Client: The target is a polymerase nucleotidyl transferase domain-containing protein from Micromonospora sp. TSRI0369.

Target sequence: MTISGMKRQRAALLVEQFLERLDQLQDEWPLRLVTEVCVFGSFARGAPEPADVDLDIEFDGTDWQFASERAQALSAGRDPHGDLRRPLVGRTRGCQLVYNMRARADFDLTLL

Starting nanobody, numbered sequentially: EVQLVESGGGLVQAGGSLRLSCVASGIDKDSTKVAWYRQPPGNERDWVATILRRIIIHADSVKGRFTVSRDNAKNTLYLQMNSLEPEDTATYYCWDKDHEIWGQGTLVTVSS

In silico complex, binder last:
């Protein structure tokens, strides 16, 4: 099995779709909590066939409503960041989202 | 009608820095969705960074060499490029999604 990847044009399209969704919803909760997005990984380094598009979503995790929804999601065994993920990427494959990587010093996360 | 004019390109040695500017004029309202792209010789345009009103979305290279900023009072978008490498040689364009216009481009040549 060789390393699977996508064409760089496809990866660029995923970023464009992500940006369009963010633009449409950035004034609404929860996306209004987002402050910055960083595209990193092999796509950001210019790889001709990146495996995926890596996106770090920086947001205000101290928001009371978000904290409440996160707790409910965890209790139900659901994705604690689903309220952010679903509007940003929906069912689109190829995007890997991480959250608050710069602010979260949960051991071994590299500052970007 | 909105017009975009890039400036700041030129010839620079590897390891050097340049700051590109994209000035928007003829605007009734501030452009809210503006991006930097680059087109290396003989290749297609490739996305670099986007500003969505208050949110900056950027590609973060392994080295963290490019930074985007905006001066709304001057209707100017900046691209600060540090630690330039020959592969950064390209024509750099700004794009205003709200008005669907490109700037004319500014050429950056990085020599070794």
């Amino acid at each position: 099995m060789t390393i699977s990847g996508m064409k760089r044009q496809r990866a660029a399209l995923l970023v464009e779709q992500f940006l369009e969704r963010l633009d449409q919803l950035q004034d609404e909760w929860p996306l209004r909590l987002v402050t910055e997005v960083c595209v990193f990984g092999s796509f950001a380094r210019g790889a001709p066939e990146p495996a995926d598009v890596d996106l770090d979503i920086e947001f205000d995790g101290t928001d009371w409503q978000f904290a409440s929804e996160r707790a409910q999601a965890l209790s139900a065994g659901r994705d604690p960041h689903g309220d952010l993920r679903r509007p940003l990427v929906g069912r689109t494959r190829g995007c890997q989202l991480v959250y608050n990587m710069r602010a979260r010093a949960d051991f071994d996360l590299t500052l970007l | 009608e909105v017009q975009l004019v890039e400036s700041g390109g030129g010839l620079v040695q590897a390891g050097g820095s340049l700051r590109l500017s994209c000035v928007a004029s003829g605007i009734d309202k501030d452009s809210t969705k503006v991006a930097w792209y680059r087109q290396p010789p003989g290749n297609e345009r490739d996305w670099v960074a986007t500003i969505l009103r208050r949110i900056i979305i950027h590609a973060d290279s392994v080295k963290g060499r490019f930074t985007v900023s905006r001066d709304n009072a001057k209707n100017t978008l900046y691209l600060q490029m540090n630690s330039l490498e020959p592969e950064d040689t390209a024509t750099y364009y700004c794009w205003d999604k709200d008005h669907e216009i490109w700037g004319q481009g500014t050429l950056v040549t990085v020599s070794s």

Consultant: Every structure and binding effect discussed here is predicted by computation, not measured.

Client: What does K33E/I55Y do to the binder? K33, in CDR1, forms a salt bridge with target D23, and I55, in CDR2, packs against target L22, Q26, V34 and E36.

Consultant: It ranks worse, with no reliable bound structure. Glutamate could repel target D23, or tyrosine could crowd the isoleucine's site, but their effects cannot be separated.

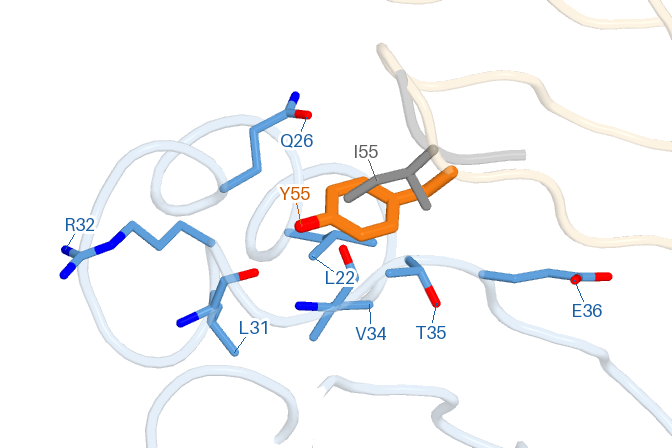
I55Y, overlaid on the earlier pose near target L22, Q26, V34 and E36, with the old side chain gray, the new orange and the target blue. Each close-up shows one of several predicted models, with close polar atoms joined by dashes; the description keeps to bonds found in a majority of the models.

Client: And I57L? This CDR2 isoleucine rests on target L19, L22 and V37.

Consultant: That is computed to be unfavorable, and the binder cannot be placed confidently. Leucine is similarly hydrophobic but branches farther from the backbone, so shape probably matters here.

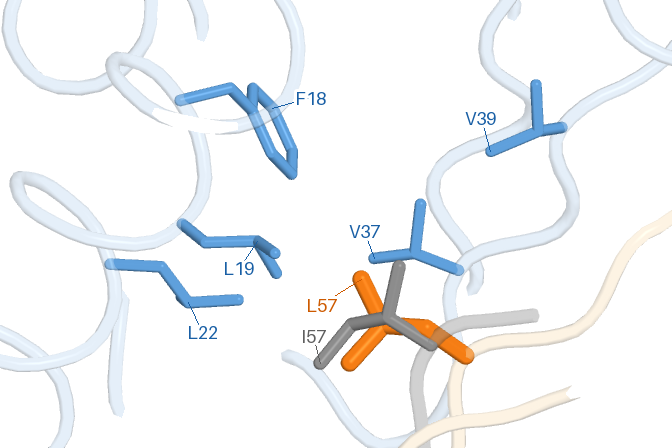
I57L beside target L19, L22 and V37.

Client: What about K33L, replacing the lysine paired with target D23?

Consultant: It ranks about the same, so the starting design remains the template for further substitutions. Leucine only grazes target L19, and the salt bridge from binder K97 to target E20 also disappears. Those charge pairs apparently contribute little.

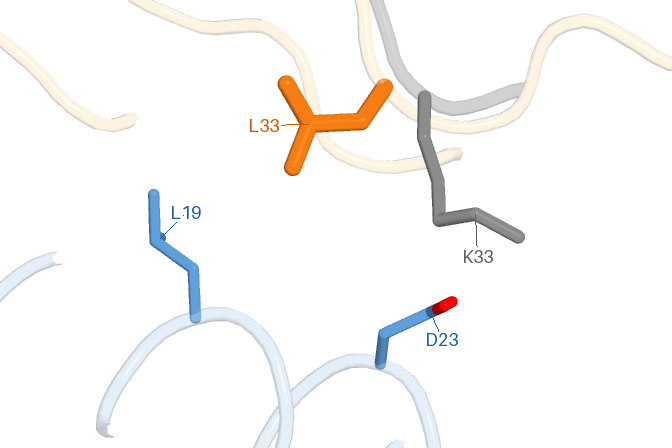
K33L near target L19 and D23.

Client: Next is R53N, in CDR2. The arginine lies against target Q26 and forms a salt bridge with target D27.

Consultant: The ranking hardly moves, and the template stays. Asparagine just brushes target Q26. The lost bridge may be worth little because water competes for surface charges.

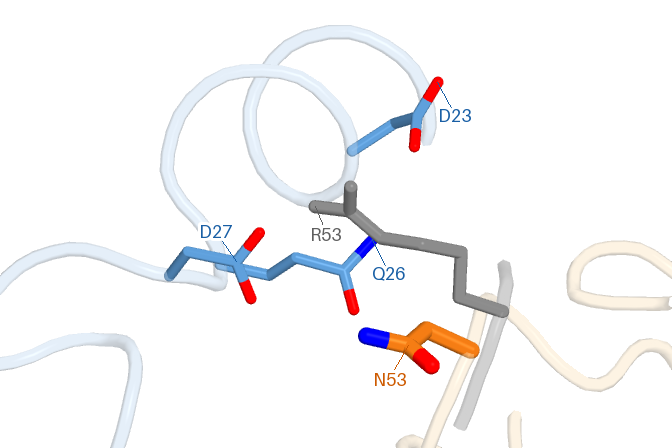
R53N near target D23, Q26 and D27.

Client: How does L52M fare? This CDR2 leucine packs against target L22 and D23.

Consultant: It is computed to be roughly neutral and is not kept. Methionine holds those contacts and adds target L19 and Q26, while binder K97 loses target E20. A flexible hydrophobic chain seems acceptable, though touching more brings no advantage.

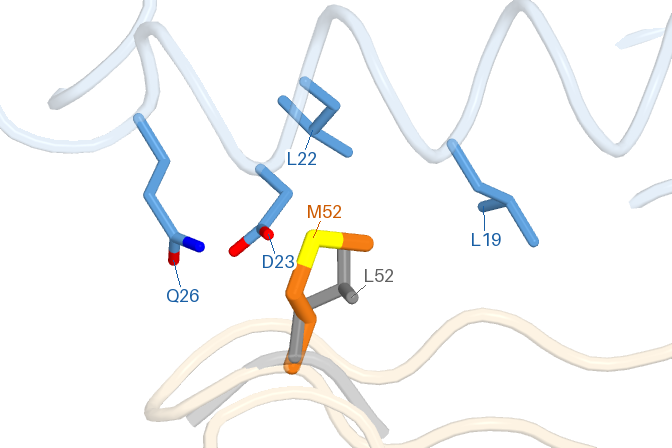
L52M among target L19, L22, D23 and Q26.

Client: Take R54N/H58Y, both in CDR2. R54 hydrogen-bonds to the backbone of target Q26, R32 and V34. H58 hydrogen-bonds to target E36, touches C38 and pairs backbone to backbone with V37 and V39.

Consultant: This variant ranks worse and has no trustworthy pose. Asparagine may be too short for the arginine's bonds, but this pair alone cannot assign blame.

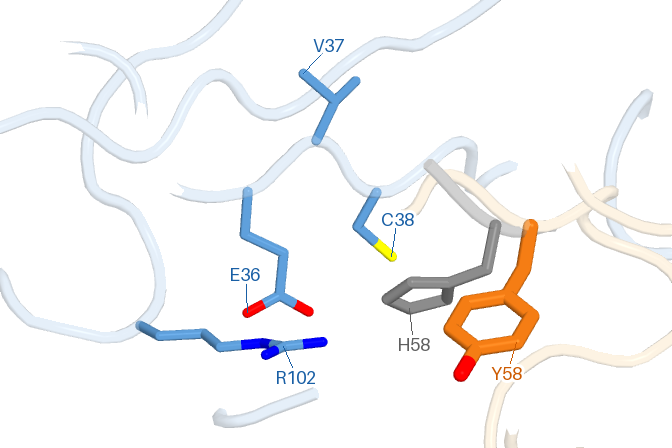
H58Y, overlaid on the earlier pose, near target E36, V37, C38 and R102.

Client: And R54D/I56P? Beyond R54's bonds, this involves CDR2's I56, whose backbone hydrogen-bonds to that of target V37.

Consultant: The pair is computed to be unfavorable, leaving the pose uncertain. Either could be responsible: aspartate cannot donate hydrogen bonds to backbone carbonyls, and proline lacks the backbone NH used in strand pairing.

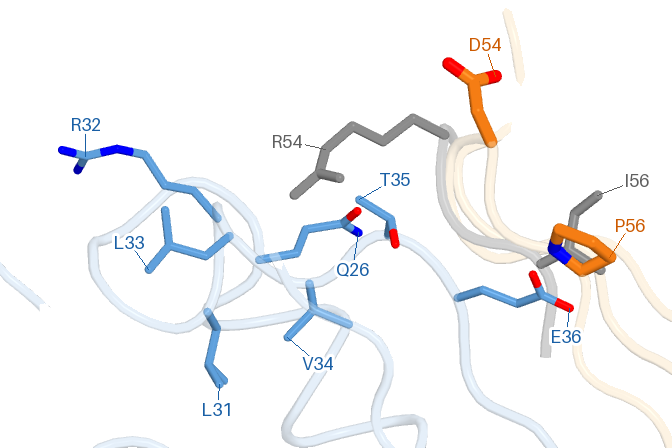
R54D/I56P, overlaid on the earlier pose, along target Q26 and L31 to E36.

Client: What if R54W alone replaces the arginine that bonds to the target backbone and leans on target R32?

Consultant: It ranks worse, and no dependable complex emerges. This isolates position 54, suggesting that a bulky ring with one donor cannot replace arginine's reach and multiple donors.

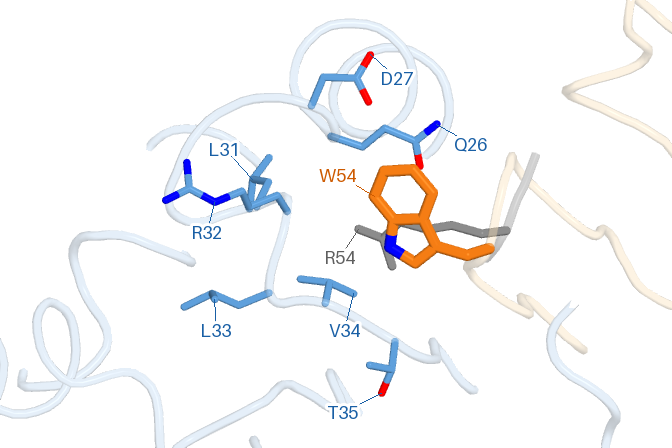
R54W near target Q26, R32 and V34.

Client: Consider I55S/I57R. Between them, these isoleucines cover target L19, L22, Q26, V34, E36 and V37.

Consultant: The result is computed to be unfavorable, without a credible pose. Serine removes hydrophobic bulk and arginine brings charge to a greasy patch, so either or both may hurt.

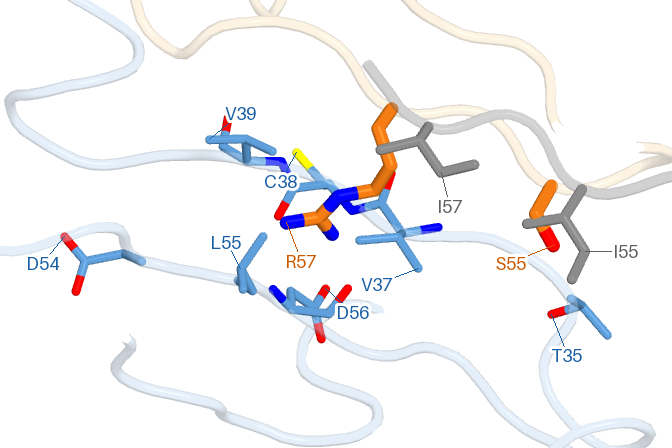
I55S/I57R, overlaid on the earlier pose, with target T35, V37, V39 and D54 to D56.

Client: What does H58Y do by itself? The histidine contacts target E36 and C38 while its backbone pairs with V37 and V39.

Consultant: It ranks better and becomes the template. Tyrosine keeps only the backbone pairing, but binder L52 and R53 gain hydrogen bonds to target Q26 and D23, respectively, and binder K63 reaches target C38. Salt bridges to target R8 and E20 from binder D46 and K97 are lost. The binder may be settling more comfortably, and R54N now looks like the culprit in the earlier pair.

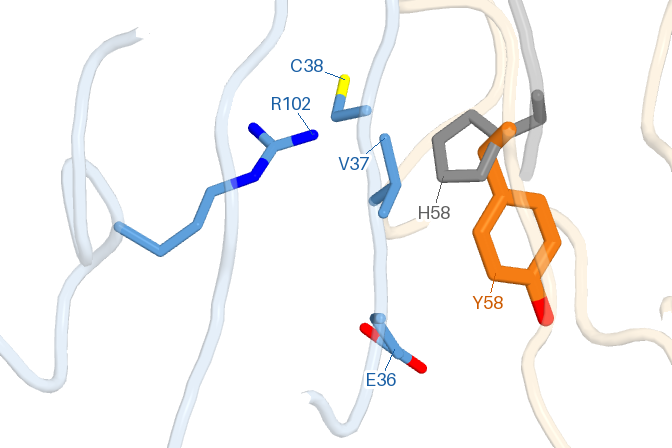
H58Y beside target E36, V37, C38 and R102.

Client: Now K33N/Y58W. In this template, K33 forms salt bridges with target E20 and D23, and Y58 pairs with the target strand.

Consultant: Together they are computed to be favorable, and both carry forward. N33 hydrogen-bonds to target D23, while W58 keeps the pairing and also packs against and hydrogen-bonds to target E36. Binder L52 and R53 lose their new bonds. The larger ring may help, but neither substitution can claim the credit.

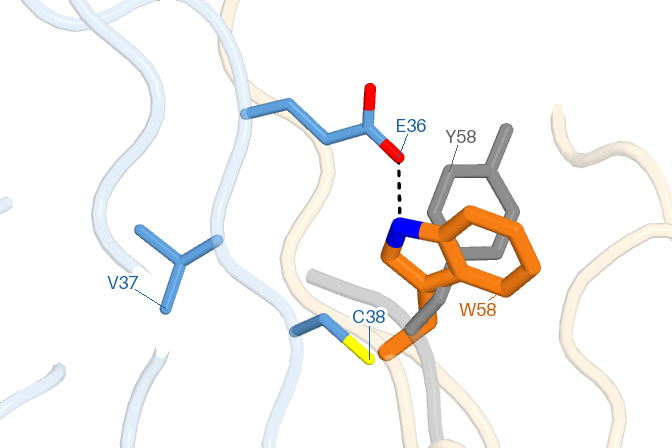
Y58W beside target E36, V37 and C38.

Client: What about N33R/W58Y, changing the residues bonded to target D23 and E36?

Consultant: This ranks better and is the new template. R33 forms a salt bridge with target E16 and lies on L19. Y58 packs against target E36, and binder L52 and R53 recover their bonds. The net change from the H58Y variant is just K33R, suggesting that arginine's reach along the target helix is useful.

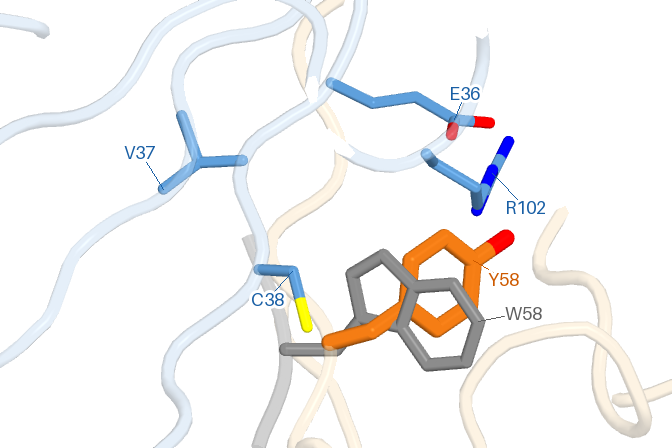
W58Y near target E36, V37, C38 and R102.

Client: How about L52I? The leucine now packs against target L19, L22 and D23, and its backbone hydrogen-bonds to target Q26.

Consultant: It ranks far worse. Isoleucine loses target L22, and binder I55 loses target E36. Since methionine is tolerated in the starting design, branching next to the backbone is the likely problem.

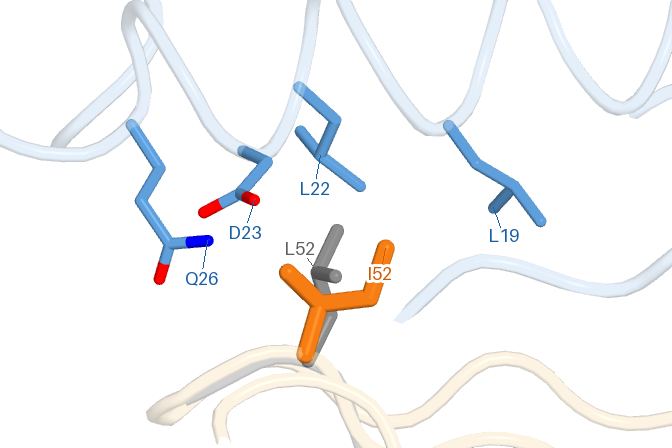
L52I among target L19, L22, D23 and Q26.

Client: And I56L, where the isoleucine's contact is its backbone bond to target V37?

Consultant: That is computed to be favorable, and it joins the template. L56 bonds to the backbone of both target T35 and V37, and framework K63 gains a salt bridge with target E36, though binder I57 loses target L19. Leucine may let the strands pair over a longer stretch.

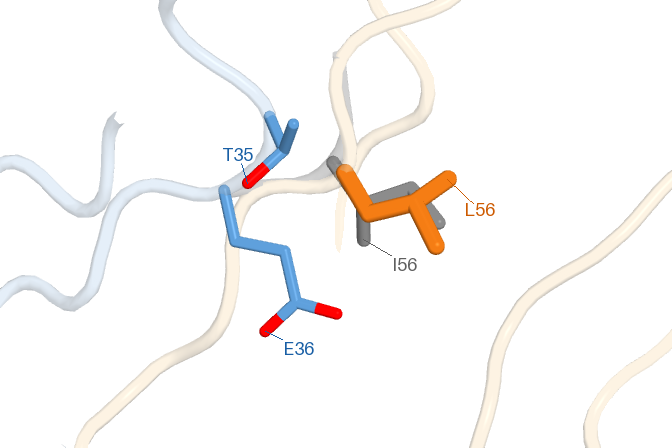
I56L beside target T35 and E36.

Client: What happens with Y58K? The tyrosine's backbone pairs with target V37 and V39.

Consultant: The variant ranks far worse. Lysine keeps the pairing and gains a salt bridge with target E36, but sits near positively charged target R102. Binder L52 and R53 also lose hydrogen bonds. Repulsion, loss of the ring, or both could outweigh the new bridge.

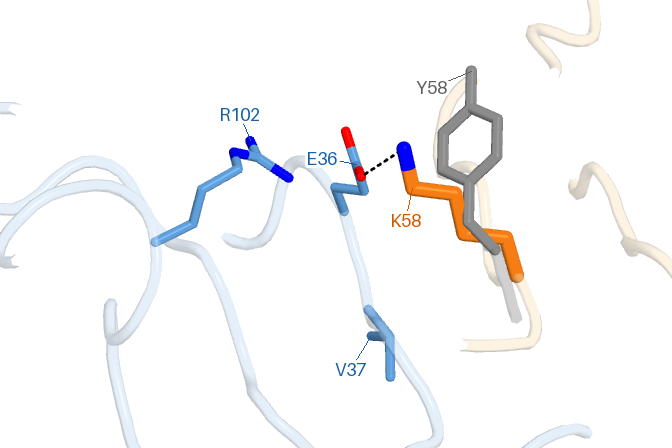
Y58K near target E36, V37 and R102.

Client: And R54S/Y58L? R54 now bonds to the backbone of target Q26, L31, R32 and V34, and to the Q26 side chain. Y58 pairs with the strand.

Consultant: This is computed to be strongly unfavorable. Serine only skims target Q26 and T35, while leucine preserves the pairing, and binder K63 loses its salt bridge. Losing the arginine's network is a plausible cause, given R54W, but leucine may contribute.

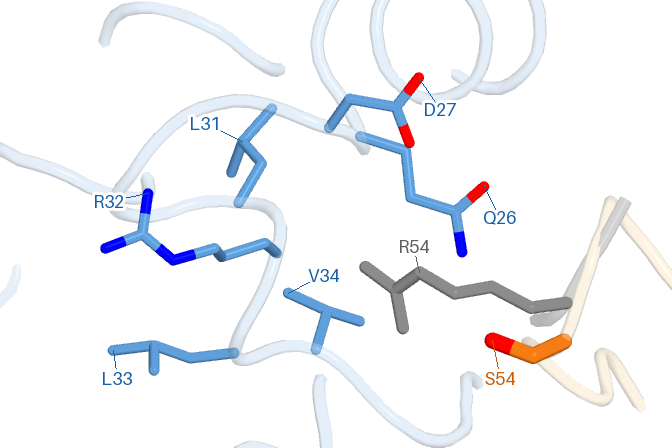
R54S near target Q26, L31, R32 and V34.

Client: What of L52I/R53G? L52 sits on target L19, L22 and D23. R53 forms salt bridges with target D23 and D27 and bonds to D23's backbone.

Consultant: It ranks worse. I52 loses target L22 and the bond to Q26, and glycine keeps almost no contact. L52I is already costly alone, so this does not show that R53 is essential.

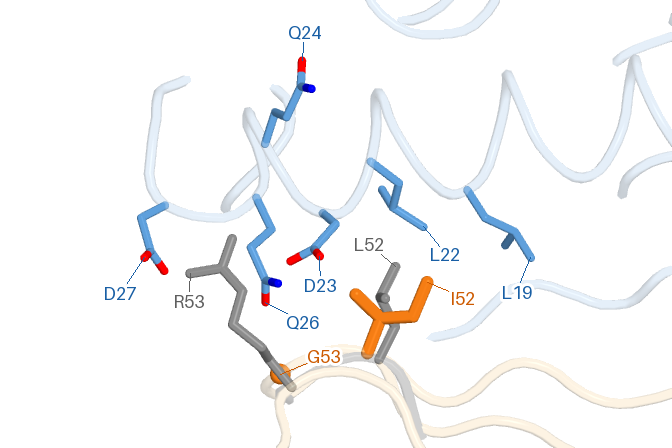
L52I/R53G near target L19, L22, D23, Q26 and D27.

Client: How does L52F do at that same site against target L19, L22 and D23?

Consultant: It is computed to be strongly unfavorable, with no convincing pose. A rigid ring is probably too bulky for a space that accepts leucine or methionine.

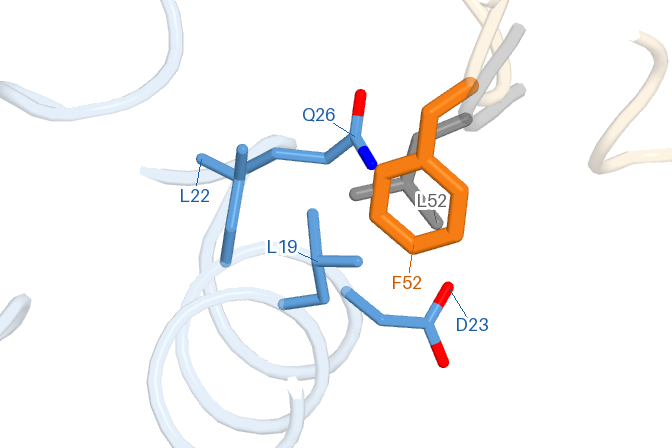
L52F among target L19, L22, D23 and Q26.

Client: And R33K? The arginine pairs with target E16 and lies on target L19.

Consultant: It ranks far worse. Lysine loses the salt bridge and scarcely meets target L19, while binder R54 loses a hydrogen bond to target Q26. Positive charge alone seems insufficient without arginine's length and flat, multi-donor tip.

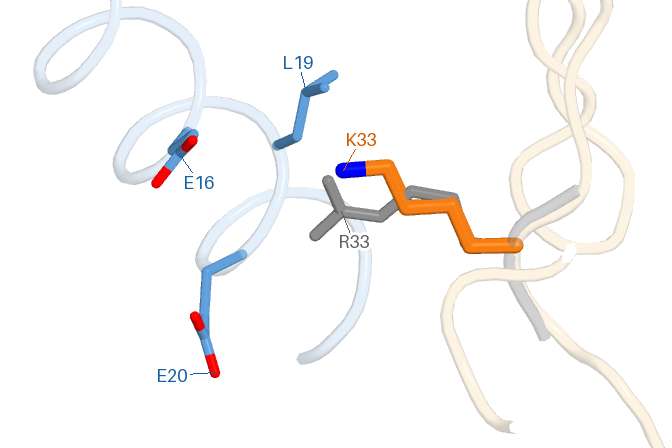
R33K near target E16, L19 and E20.

Client: Which design is best overall?

Consultant: The one carrying K33R/I56L/H58Y. It ranks far better than the start, and its predicted interface is confident.

Final sequence: EVQLVESGGGLVQAGGSLRLSCVASGIDKDSTRVAWYRQPPGNERDWVATILRRILIYADSVKGRFTVSRDNAKNTLYLQMNSLEPEDTATYYCWDKDHEIWGQGTLVTVSS

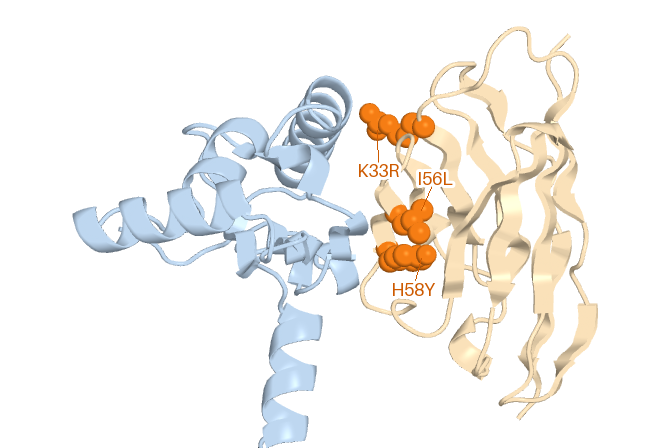
The final complex, with the target pale blue, the binder pale orange and side chains that differ from the start as orange spheres.

Client: So what does this target want from a binder?

Consultant: The predictions favor a CDR2 that pairs with the target strand at T35, V37 and V39, through binder L56, Y58 and framework D60, while packing against the neighboring helix. On the binder, they favor leucine at 56 and tyrosine at 58, with tryptophan a possible alternative there. Arginine is preferred at 54, to bond with the target backbone, and at 33, to reach target E16 and L19.

Hydrophobic shape counts too: leucine or methionine at binder 52, isoleucine at 57, and probably isoleucine at 55, which is only changed in pairs. Position 53 looks more forgiving, at least in the starting design. The predictions argue against isoleucine or phenylalanine at 52, leucine at 57, lysine at 33 or 58, and replacing R54. An added salt bridge is no guarantee of better predicted binding.